# Reshaping a nanobody's long loop on a PRD domain

The target is a PRD domain-containing protein from *Lacticaseibacillus paracasei*, and the binder is a nanobody of 125 residues.

Target sequence: MRLVDQYLVRTVGERDSEMFLIHLSVALERSHKQEPVDALPDNLWAEVTADPAYQKALSIWQHVAASRPVEFSDFETRYIIMHLVNILRRG

Starting nanobody: QVQLVETGGGLVQAGGSLRLSCAASGRTFSLYAMAWFRQAPGTEREFVALILSSGRTNYADSVKGRFVISRDNDKNMAYLQMNSLKSEDTAIYYCGAGYSRDELFLLDRYDYYYWGQGTQVTVSS

In silico complex, binder last:
Amino acid sequence: MRLVDQYLVRTVGERDSEMFLIHLSVALERSHKQEPVDALPDNLWAEVTADPAYQKALSIWQHVAASRPVEFSDFETRYIIMHLVNILRRG
Amino acid sequence: QVQLVETGGGLVQAGGSLRLSCAASGRTFSLYAMAWFRQAPGTEREFVALILSSGRTNYADSVKGRFVISRDNDKNMAYLQMNSLKSEDTAIYYCGAGYSRDELFLLDRYDYYYWGQGTQVTVSS
Repeated sequence: MRLVDQYLVRTVGERDSEMFLIHLSVALERSHKQEPVDALPDNLWAEVTADPAYQKALSIWQHVAASRPVEFSDFETRYIIMHLVNILRRG
Repeated sequence: QVQLVETGGGLVQAGGSLRLSCAASGRTFSLYAMAWFRQAPGTEREFVALILSSGRTNYADSVKGRFVISRDNDKNMAYLQMNSLKSEDTAIYYCGAGYSRDELFLLDRYDYYYWGQGTQVTVSS
């Protein structure tokens, strides 16, 4: 995660990157424990994908995911992208 | 998508009460957790109270027993009843709408997608 930390800090700032990494750590623990991941409600996901920040959030996630040892389910990935959109919406 | 507008702020004497309202637009209000945060000059925005879509609530220790959060999904409204107000309650109060699978994340402002402009509450001695 250290290389990912540097990229995230430059891209979204130190505080937002810290909060994102906390969410990511919880998602990794879920994956490690093989816990089921509830689907993000379809109409909330529709709001995420319609946000002007969605494409930048995808780009950030693709960069972060390229260095990851664990694949997330589609359901978990949607929550991760939602968190990135939220961060980017704020500034 | 979602717009939030706070009303009900003002000047009140210590020991008095105010009721804040948060009007939301959009069809997804019932899916969001609703929260109130506040910010005094020179401080960070701090958690006050939240109400989940289920109706479950959580409060900051500093306001427990004095503040009551509620929501009306049919009217797209959230409310904060503030009783026994103290001078340290003086702040700008912000309504937020957020979503998280883990309630503890909703104590932090980073999981709130939409915010209102804020309403000033001033408690005089």

Residues are counted straight along each chain, not by an antibody scheme. Every structure and outcome below is a computer prediction, not a measurement, and whether any of these designs really binds is unknown.

PRD domains are regulatory modules found in bacterial proteins that control sugar use. The surface in question is mostly helical. One helix offers the target's R15, D16, M19, I22, H23, V26 and R30; a loop from E35 to P41 leads to L44, E47 and V48; and a last helix brings E76, Y79, M82, H83, N86, I87, R89 and R90. Greasy patches thus sit among charged residues of both signs.

In the starting model, the nanobody's CDR3 does most of the work. Y99 lies against L40, P41, L44 and Y79, F105 against I22, H23 and V26, and Y113 against M82, N86 and R89. From CDR1, T28, L31 and Y32 reach N43, L44 and E47. Each design below changes two binder residues and is compared with the best design so far, which at first is the starting one.

## Y to K at position 99, Y to P at position 110

This design ranks lower, and neither change is kept. K99 still touches L40, P41 and Y79 but loses L44. Y110 had rested on D16 and M19, with backbone hydrogen bonds to N86 and R90; P110 moves to H83 and I87 and keeps only the N86 bond. Proline's smaller side chain probably covers less of the target, though the two changes can't be separated.

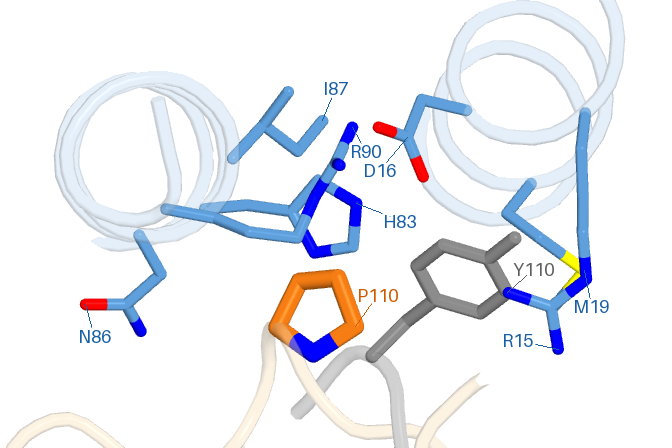
Close-up of Y to P at position 110, old side chain gray and new one orange, with target residues R15, D16, M19, H83, N86, I87 and R90 in blue. Dashes in these pictures mark polar contacts in a single prediction; the description keeps to bonds found in a majority of the models.

## L to G at position 31, Y to G at position 99

Predicted binding is far weaker, so both changes are dropped. L31 had packed against L44, next to Y99 on its patch of L40, P41, L44 and Y79. The model no longer places either glycine with confidence. Glycine has no side chain to cover a greasy patch, which is the likely reason.

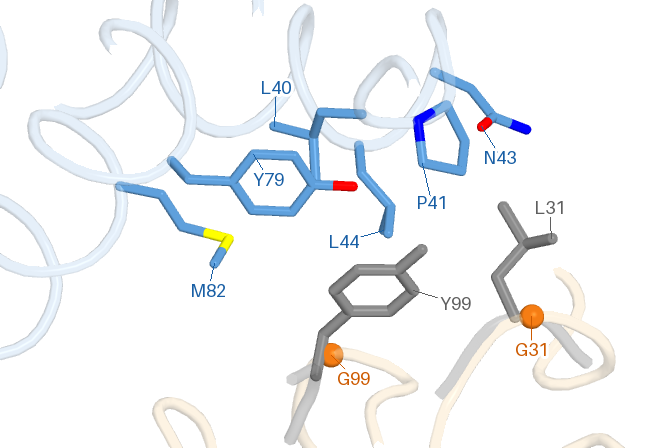
Y to G at position 99 and L to G at position 31, laid onto the earlier design's pose, with target residues L40, P41, N43, L44, Y79 and M82.

## F to L at position 105, Y to E at position 112

Together these changes are predicted to be very harmful, and the best design so far stands. F105 had filled the space by I22, H23 and V26, while Y112 only grazed N86 and R90. Neither replacement is placed reliably. Both positions lose an aromatic ring, a plausible cause, but the pair doesn't show which loss matters more.

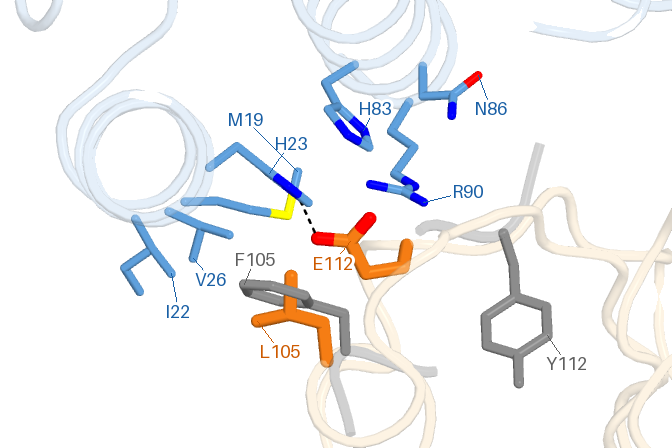
Close-up of F to L at position 105 and Y to E at position 112, with target residues M19, I22, H23, V26, H83, N86 and R90.

## Y to R at position 99, D to Y at position 111

The design ranks lower than the best so far, and it is set aside. R99 takes a charge to the largely greasy patch where Y99 sat, and D111, which had hydrogen-bonded to H23, becomes a bulky neutral residue. The model is unsure where either new side chain goes. The mismatch between arginine's charge and that patch may contribute.

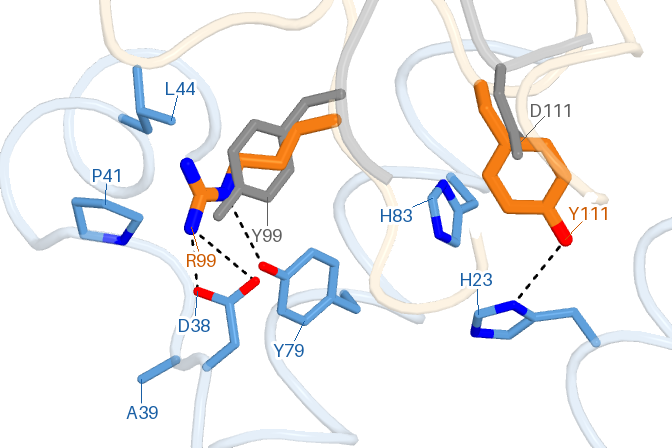
Close-up of Y to R at position 99 and D to Y at position 111, with target residues H23, D38, A39, P41, L44, Y79 and H83.

## D to T at position 111, Y to V at position 113

Predicted binding is weaker here, and neither change goes forward. T111 gives up the hydrogen bond to H23 and merely brushes N86. V113 still packs against N86 and R89 but loses M82 and the backbone hydrogen bond to R89. Valine is much smaller than tyrosine, so reduced coverage is a reasonable inference.

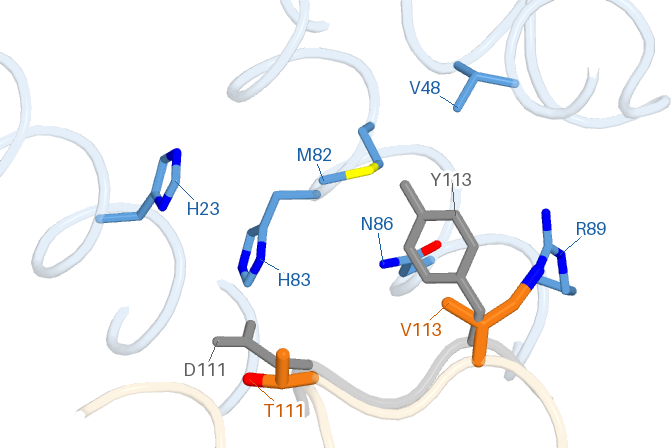
Close-up of Y to V at position 113 and D to T at position 111, with target residues H23, V48, M82, H83, N86 and R89.

## F to L at position 105, Y to R at position 112

This pair ranks far lower, and the best design so far is unchanged. Leucine at 105 appears again, now beside a positive charge at 112 instead of a negative one. Once more the model settles on no reliable placement for either residue. Since both signs of charge at 112 accompany a large loss, the missing aromatic rings remain the simpler explanation, though an unproven one.

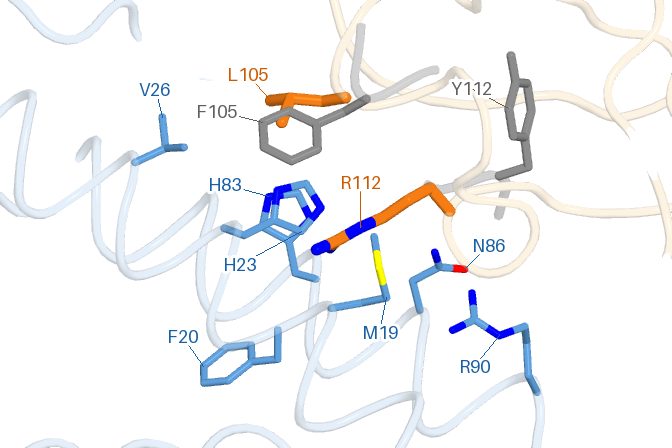
Y to R at position 112 and F to L at position 105, laid onto the earlier design's pose, with target residues M19, F20, H23, V26, H83, N86 and R90.

## T to S at position 28, Y to I at position 99

These changes look harmless: the design ranks about level with the best so far, which stays in place. S28 loses T28's contacts with N43 and E47. I99 keeps P41 and Y79 but gives up L40 and L44. Isoleucine is smaller than tyrosine yet still greasy, which may be why it is tolerated better here than lysine, arginine or glycine.

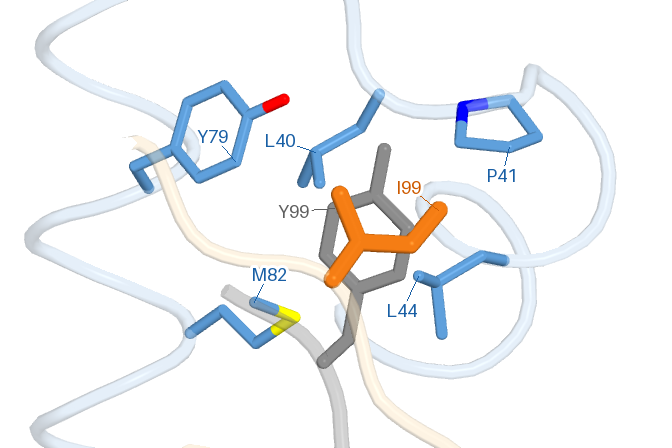
Close-up of Y to I at position 99, with target residues L40, P41, L44, Y79 and M82.

## R to P at position 101, Y to W at position 113

Predicted binding is stronger, and both changes are carried forward. R101 had paired with E76 while lying near the like-charged R30; P101 gives up that salt bridge and packs against R30, V37 and Y79. W113 keeps Y113's contacts and adds L44, E47, V48 and V85, with a hydrogen bond to E47. Tryptophan's larger aromatic surface probably helps, but the share owed to proline is unknown.

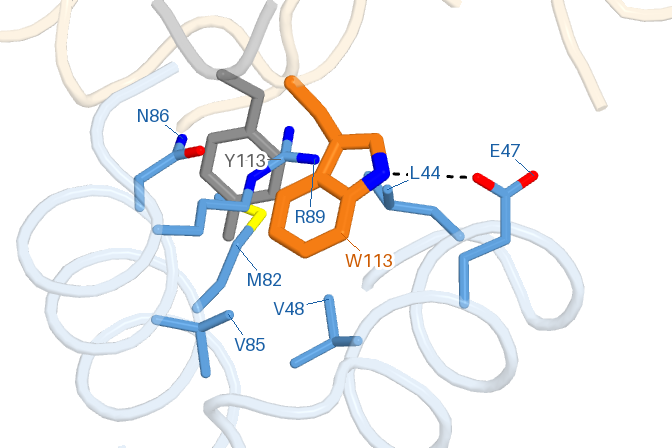
Close-up of Y to W at position 113, with target residues L44, E47, V48, M82, V85, N86 and R89.

## Y to T at position 112, W to D at position 113

The result is a much lower rank, and W113 and Y112 both stay. Y112 had offered a backbone hydrogen bond to N86, and W113 its broad set of contacts. Neither T112 nor D113 is placed with confidence. Aspartate is small and charged where a large aromatic residue had been, a likely part of the problem.

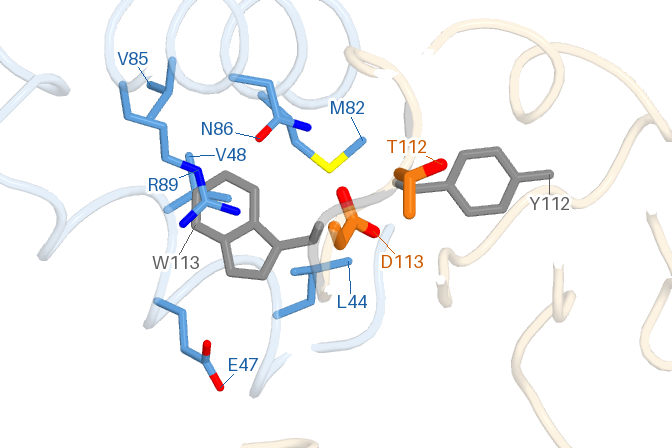
W to D at position 113 and Y to T at position 112, laid onto the earlier design's pose, with target residues L44, E47, V48, M82, V85, N86 and R89.

## S to T at position 100, Y to L at position 110

This design ranks higher, becoming the best so far with both changes included. T100 only skims Y79, as S100 did. At 110, tyrosine had been touching I87; leucine touches I87 and also M19, H23 and H83, and the backbone hydrogen bond to N86 remains. A compact greasy side chain seems to suit M19 and I87, although the pair was not split.

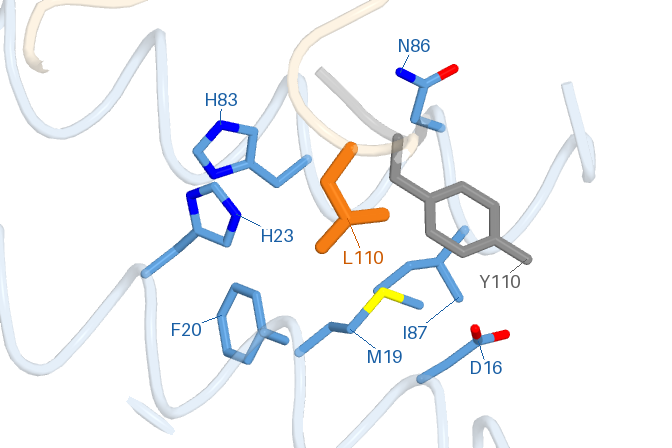
Close-up of Y to L at position 110, with target residues D16, M19, F20, H23, H83, N86 and I87.

## P to R at position 101, R to F at position 109

Predicted binding drops sharply, and both changes are rejected. R101 regains its salt bridge with E76, but also its closeness to the like-charged R30. F109 loses R109's salt bridge with D16 and barely reaches R15. The whole pose shifts as well. Repulsion from R30 could contribute, but the contacts don't settle which change does the damage.

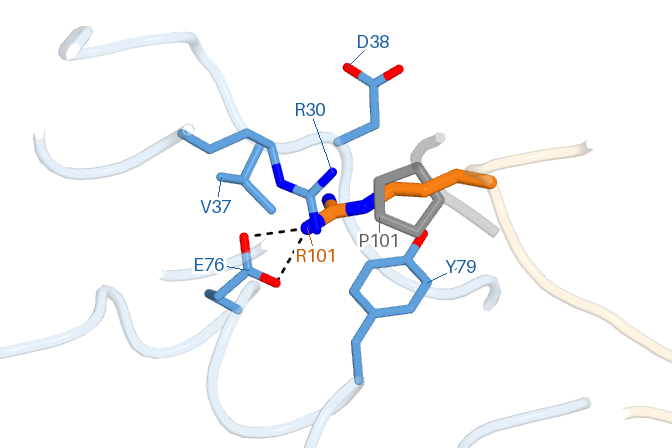
Close-up of P to R at position 101, with target residues R30, V37, D38, E76 and Y79.

## Y to F at position 32, D to W at position 102

The pair is predicted to be very harmful and is not kept. Y32 had only light contact with P41, N43 and L44, and F32 keeps just a trace of it at L44. D102 had formed a salt bridge with R30; W102 packs against V26, A27, R30 and Y79 instead. Losing the negative charge opposite R30 is a likely factor, despite the added packing.

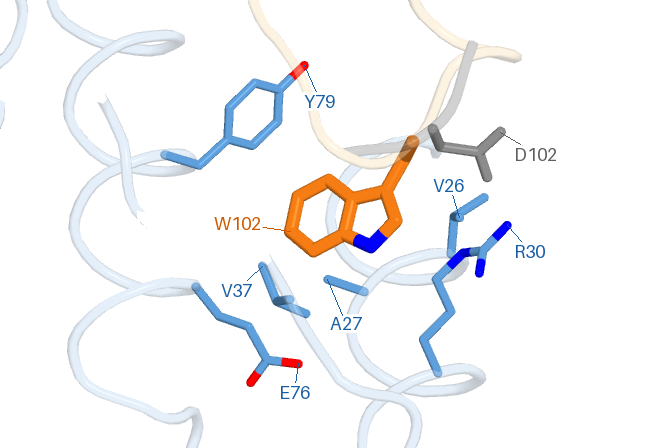
Close-up of D to W at position 102, with target residues V26, A27, R30, V37, E76 and Y79.

## D to N at position 108, Y to E at position 114

This design falls far below the best so far, which remains as it was. N108 keeps M19 but loses D108's packing and hydrogen bond with H23. Y114 had packed against L44 and E47 and hydrogen-bonded to E47; E114 sits near E47 with the same charge, though it gains a salt bridge with R89. The lost aromatic packing on L44 may weigh more than that new pairing.

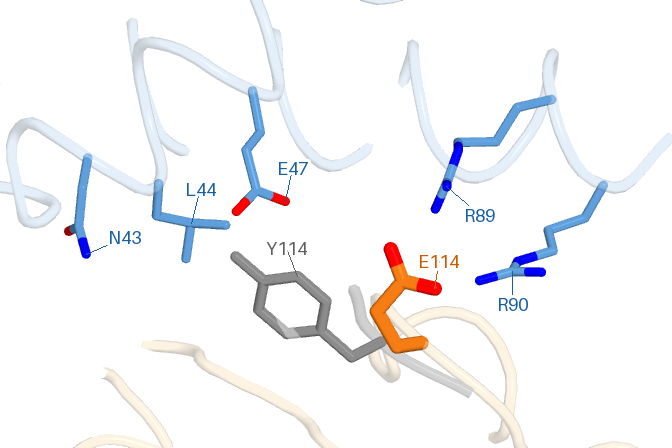
Close-up of Y to E at position 114, with target residues N43, L44, E47, R89 and R90.

## T to L at position 28, F to Y at position 105

Here the design ranks higher, and both changes are carried forward. The contacts don't readily explain why. L28 has no lasting contact with the target, and Y105 gives up F105's hold on I22, H23 and V26. Elsewhere, Q1 now packs against E47, D102 against R30, and P101 forms a backbone-to-backbone hydrogen bond with D38.

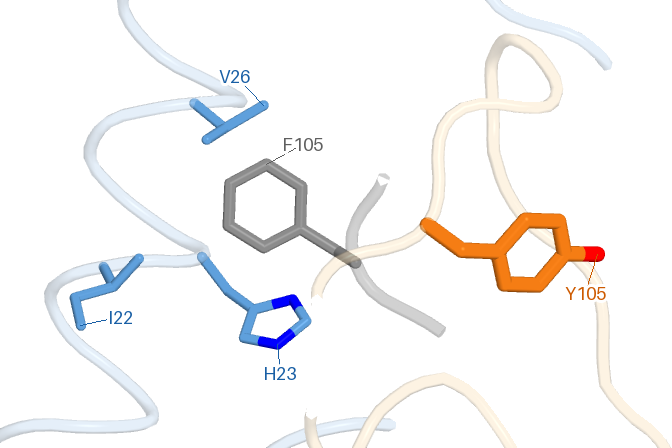
Close-up of F to Y at position 105, with target residues I22, H23 and V26.

## D to S at position 108, D to R at position 111

Predicted binding is far weaker, so both aspartates stay. D108 had been packing against M19 and H23 and hydrogen-bonding to H23, while D111 hydrogen-bonded to H83. The model finds no dependable position for S108 or R111. Both changes remove a negative charge close to a histidine, which may matter, but their effects are not separated.

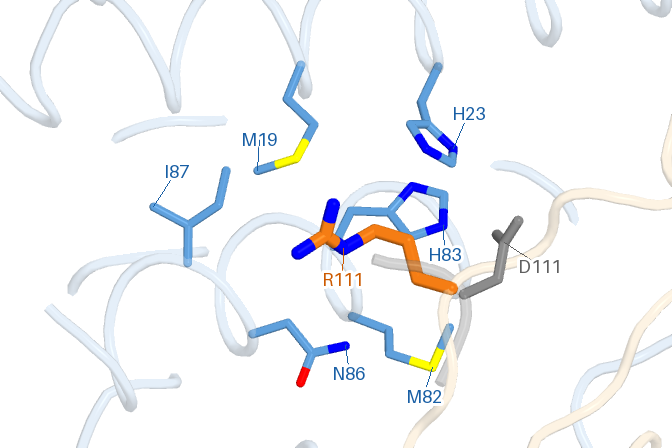
D to R at position 111, laid onto the earlier design's pose, with target residues M19, H23, M82, H83, N86 and I87.

## L to H at position 110, Y to R at position 114

The design ranks far lower, and neither change is adopted. H110 keeps I87 and the backbone bond to N86 but loses L110's contacts with M19, H23 and H83. R114 forms a salt bridge with E47, yet gives up L44 and comes near the like-charged R89. The pose shifts too. Swapping greasy or aromatic surface for more polar side chains is the probable common fault.

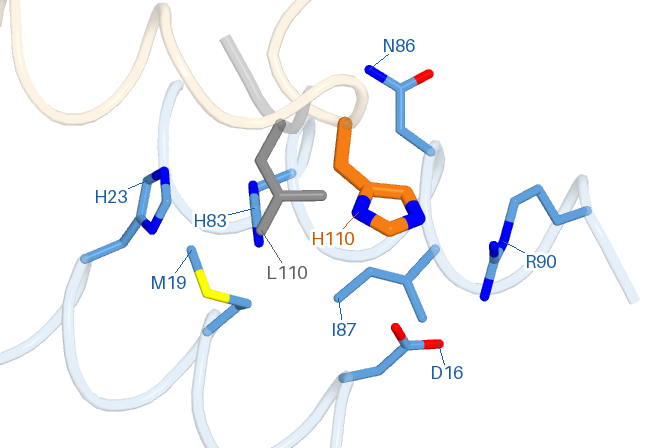
Close-up of L to H at position 110, with target residues D16, M19, H23, H83, N86, I87 and R90.

## L to H at position 28, R to F at position 109

Predicted binding is about the same, and the best design so far is retained. H28, like L28, makes no lasting contact. F109 loses R109's salt bridge with D16 and its side-chain hydrogen bond to the backbone of N86, but packs against M19, N86 and R90. That packing may offset the lost polar contacts. F109 also appeared beside R101 in a design that fell sharply, which casts more suspicion on R101 there, though the backgrounds differ.

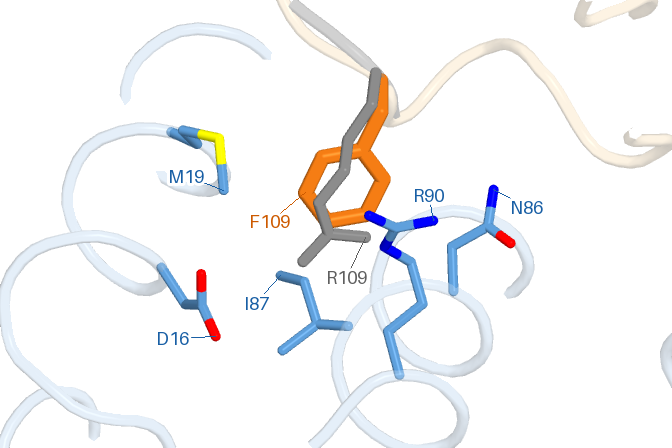
Close-up of R to F at position 109, with target residues D16, M19, N86, I87 and R90.

## L to I at position 106, D to L at position 111

This pair is predicted to be very harmful, and it is not kept. L106 had packed against I22, H23 and V26; I106 holds none of them steadily. L111 still touches H83 but cannot replace D111's hydrogen bond. P101's backbone bond to D38 disappears as well. The lost greasy contacts at 106 are a likely contributor, but not an isolated cause.

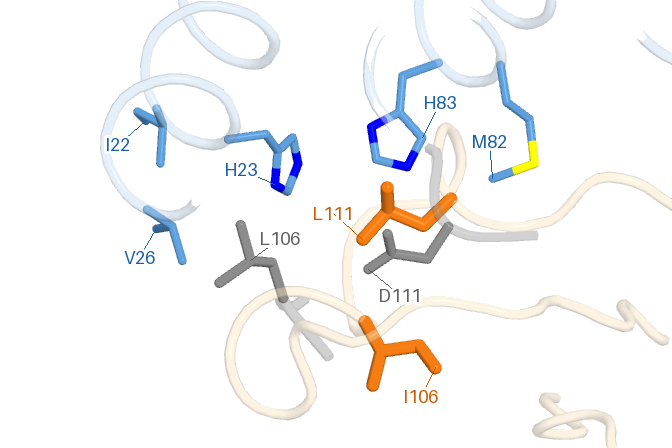
Close-up of D to L at position 111 and L to I at position 106, with target residues I22, H23, V26, M82 and H83.

## The best design overall

The best design is the one that brought in L28 and Y105. It also carries T100, P101, L110 and W113, and it ranks far higher than the starting nanobody.

Final nanobody: QVQLVETGGGLVQAGGSLRLSCAASGRLFSLYAMAWFRQAPGTEREFVALILSSGRTNYADSVKGRFVISRDNDKNMAYLQMNSLKSEDTAIYYCGAGYTPDELYLLDRLDYWYWGQGTQVTVSS

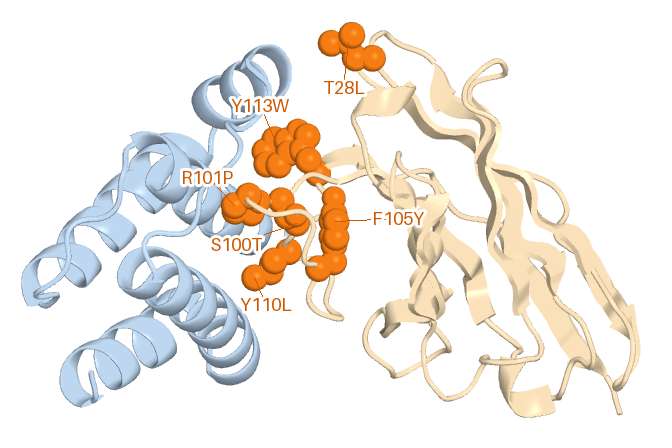
The whole final complex, target in pale blue and binder in pale orange, with the side chains that differ from the start shown as orange spheres.

## What this target wants from a binder

The predictions favor a CDR3 that sets greasy and aromatic side chains into the target's nonpolar patches and places charges only where they find a partner. Most changes came in pairs, so these lessons are leanings, not proofs.

The clearest trend is at 113, which faces L44, V48, M82 and V85. Tryptophan ranks above tyrosine, while valine and aspartate both accompany losses. A large aromatic residue is the best choice there. Position 110, facing M19 and I87, favors leucine; proline and histidine fare worse. Position 99, against P41 and Y79, favors tyrosine, with isoleucine about as good in its one test; glycine, lysine and arginine all come with lower ranks.

Leucine at 106 is worth keeping against I22 and V26, as is tyrosine at 114 against L44 and E47, where either charge goes with a large loss. Tyrosine at 112 also looks worth keeping, although its side chain makes little contact: every replacement tried there ranks far lower. At 105, both aromatic residues do better than leucine, for reasons the contacts leave unclear.

Among charged residues, the binder's aspartates are best left alone. D102 faces R30, D108 faces H23 and D111 faces H83, and each change to them comes in a design that ranks lower. Near R30, proline at 101 looks preferable to arginine. R109 pairs with D16, but phenylalanine can apparently stand in for it. Position 28 seems forgiving, since serine and histidine there leave the rank about level.

What to avoid, then, is trimming the large side chains of CDR3, putting charges on its greasy contacts, or removing the aspartates that face R30 and the histidines.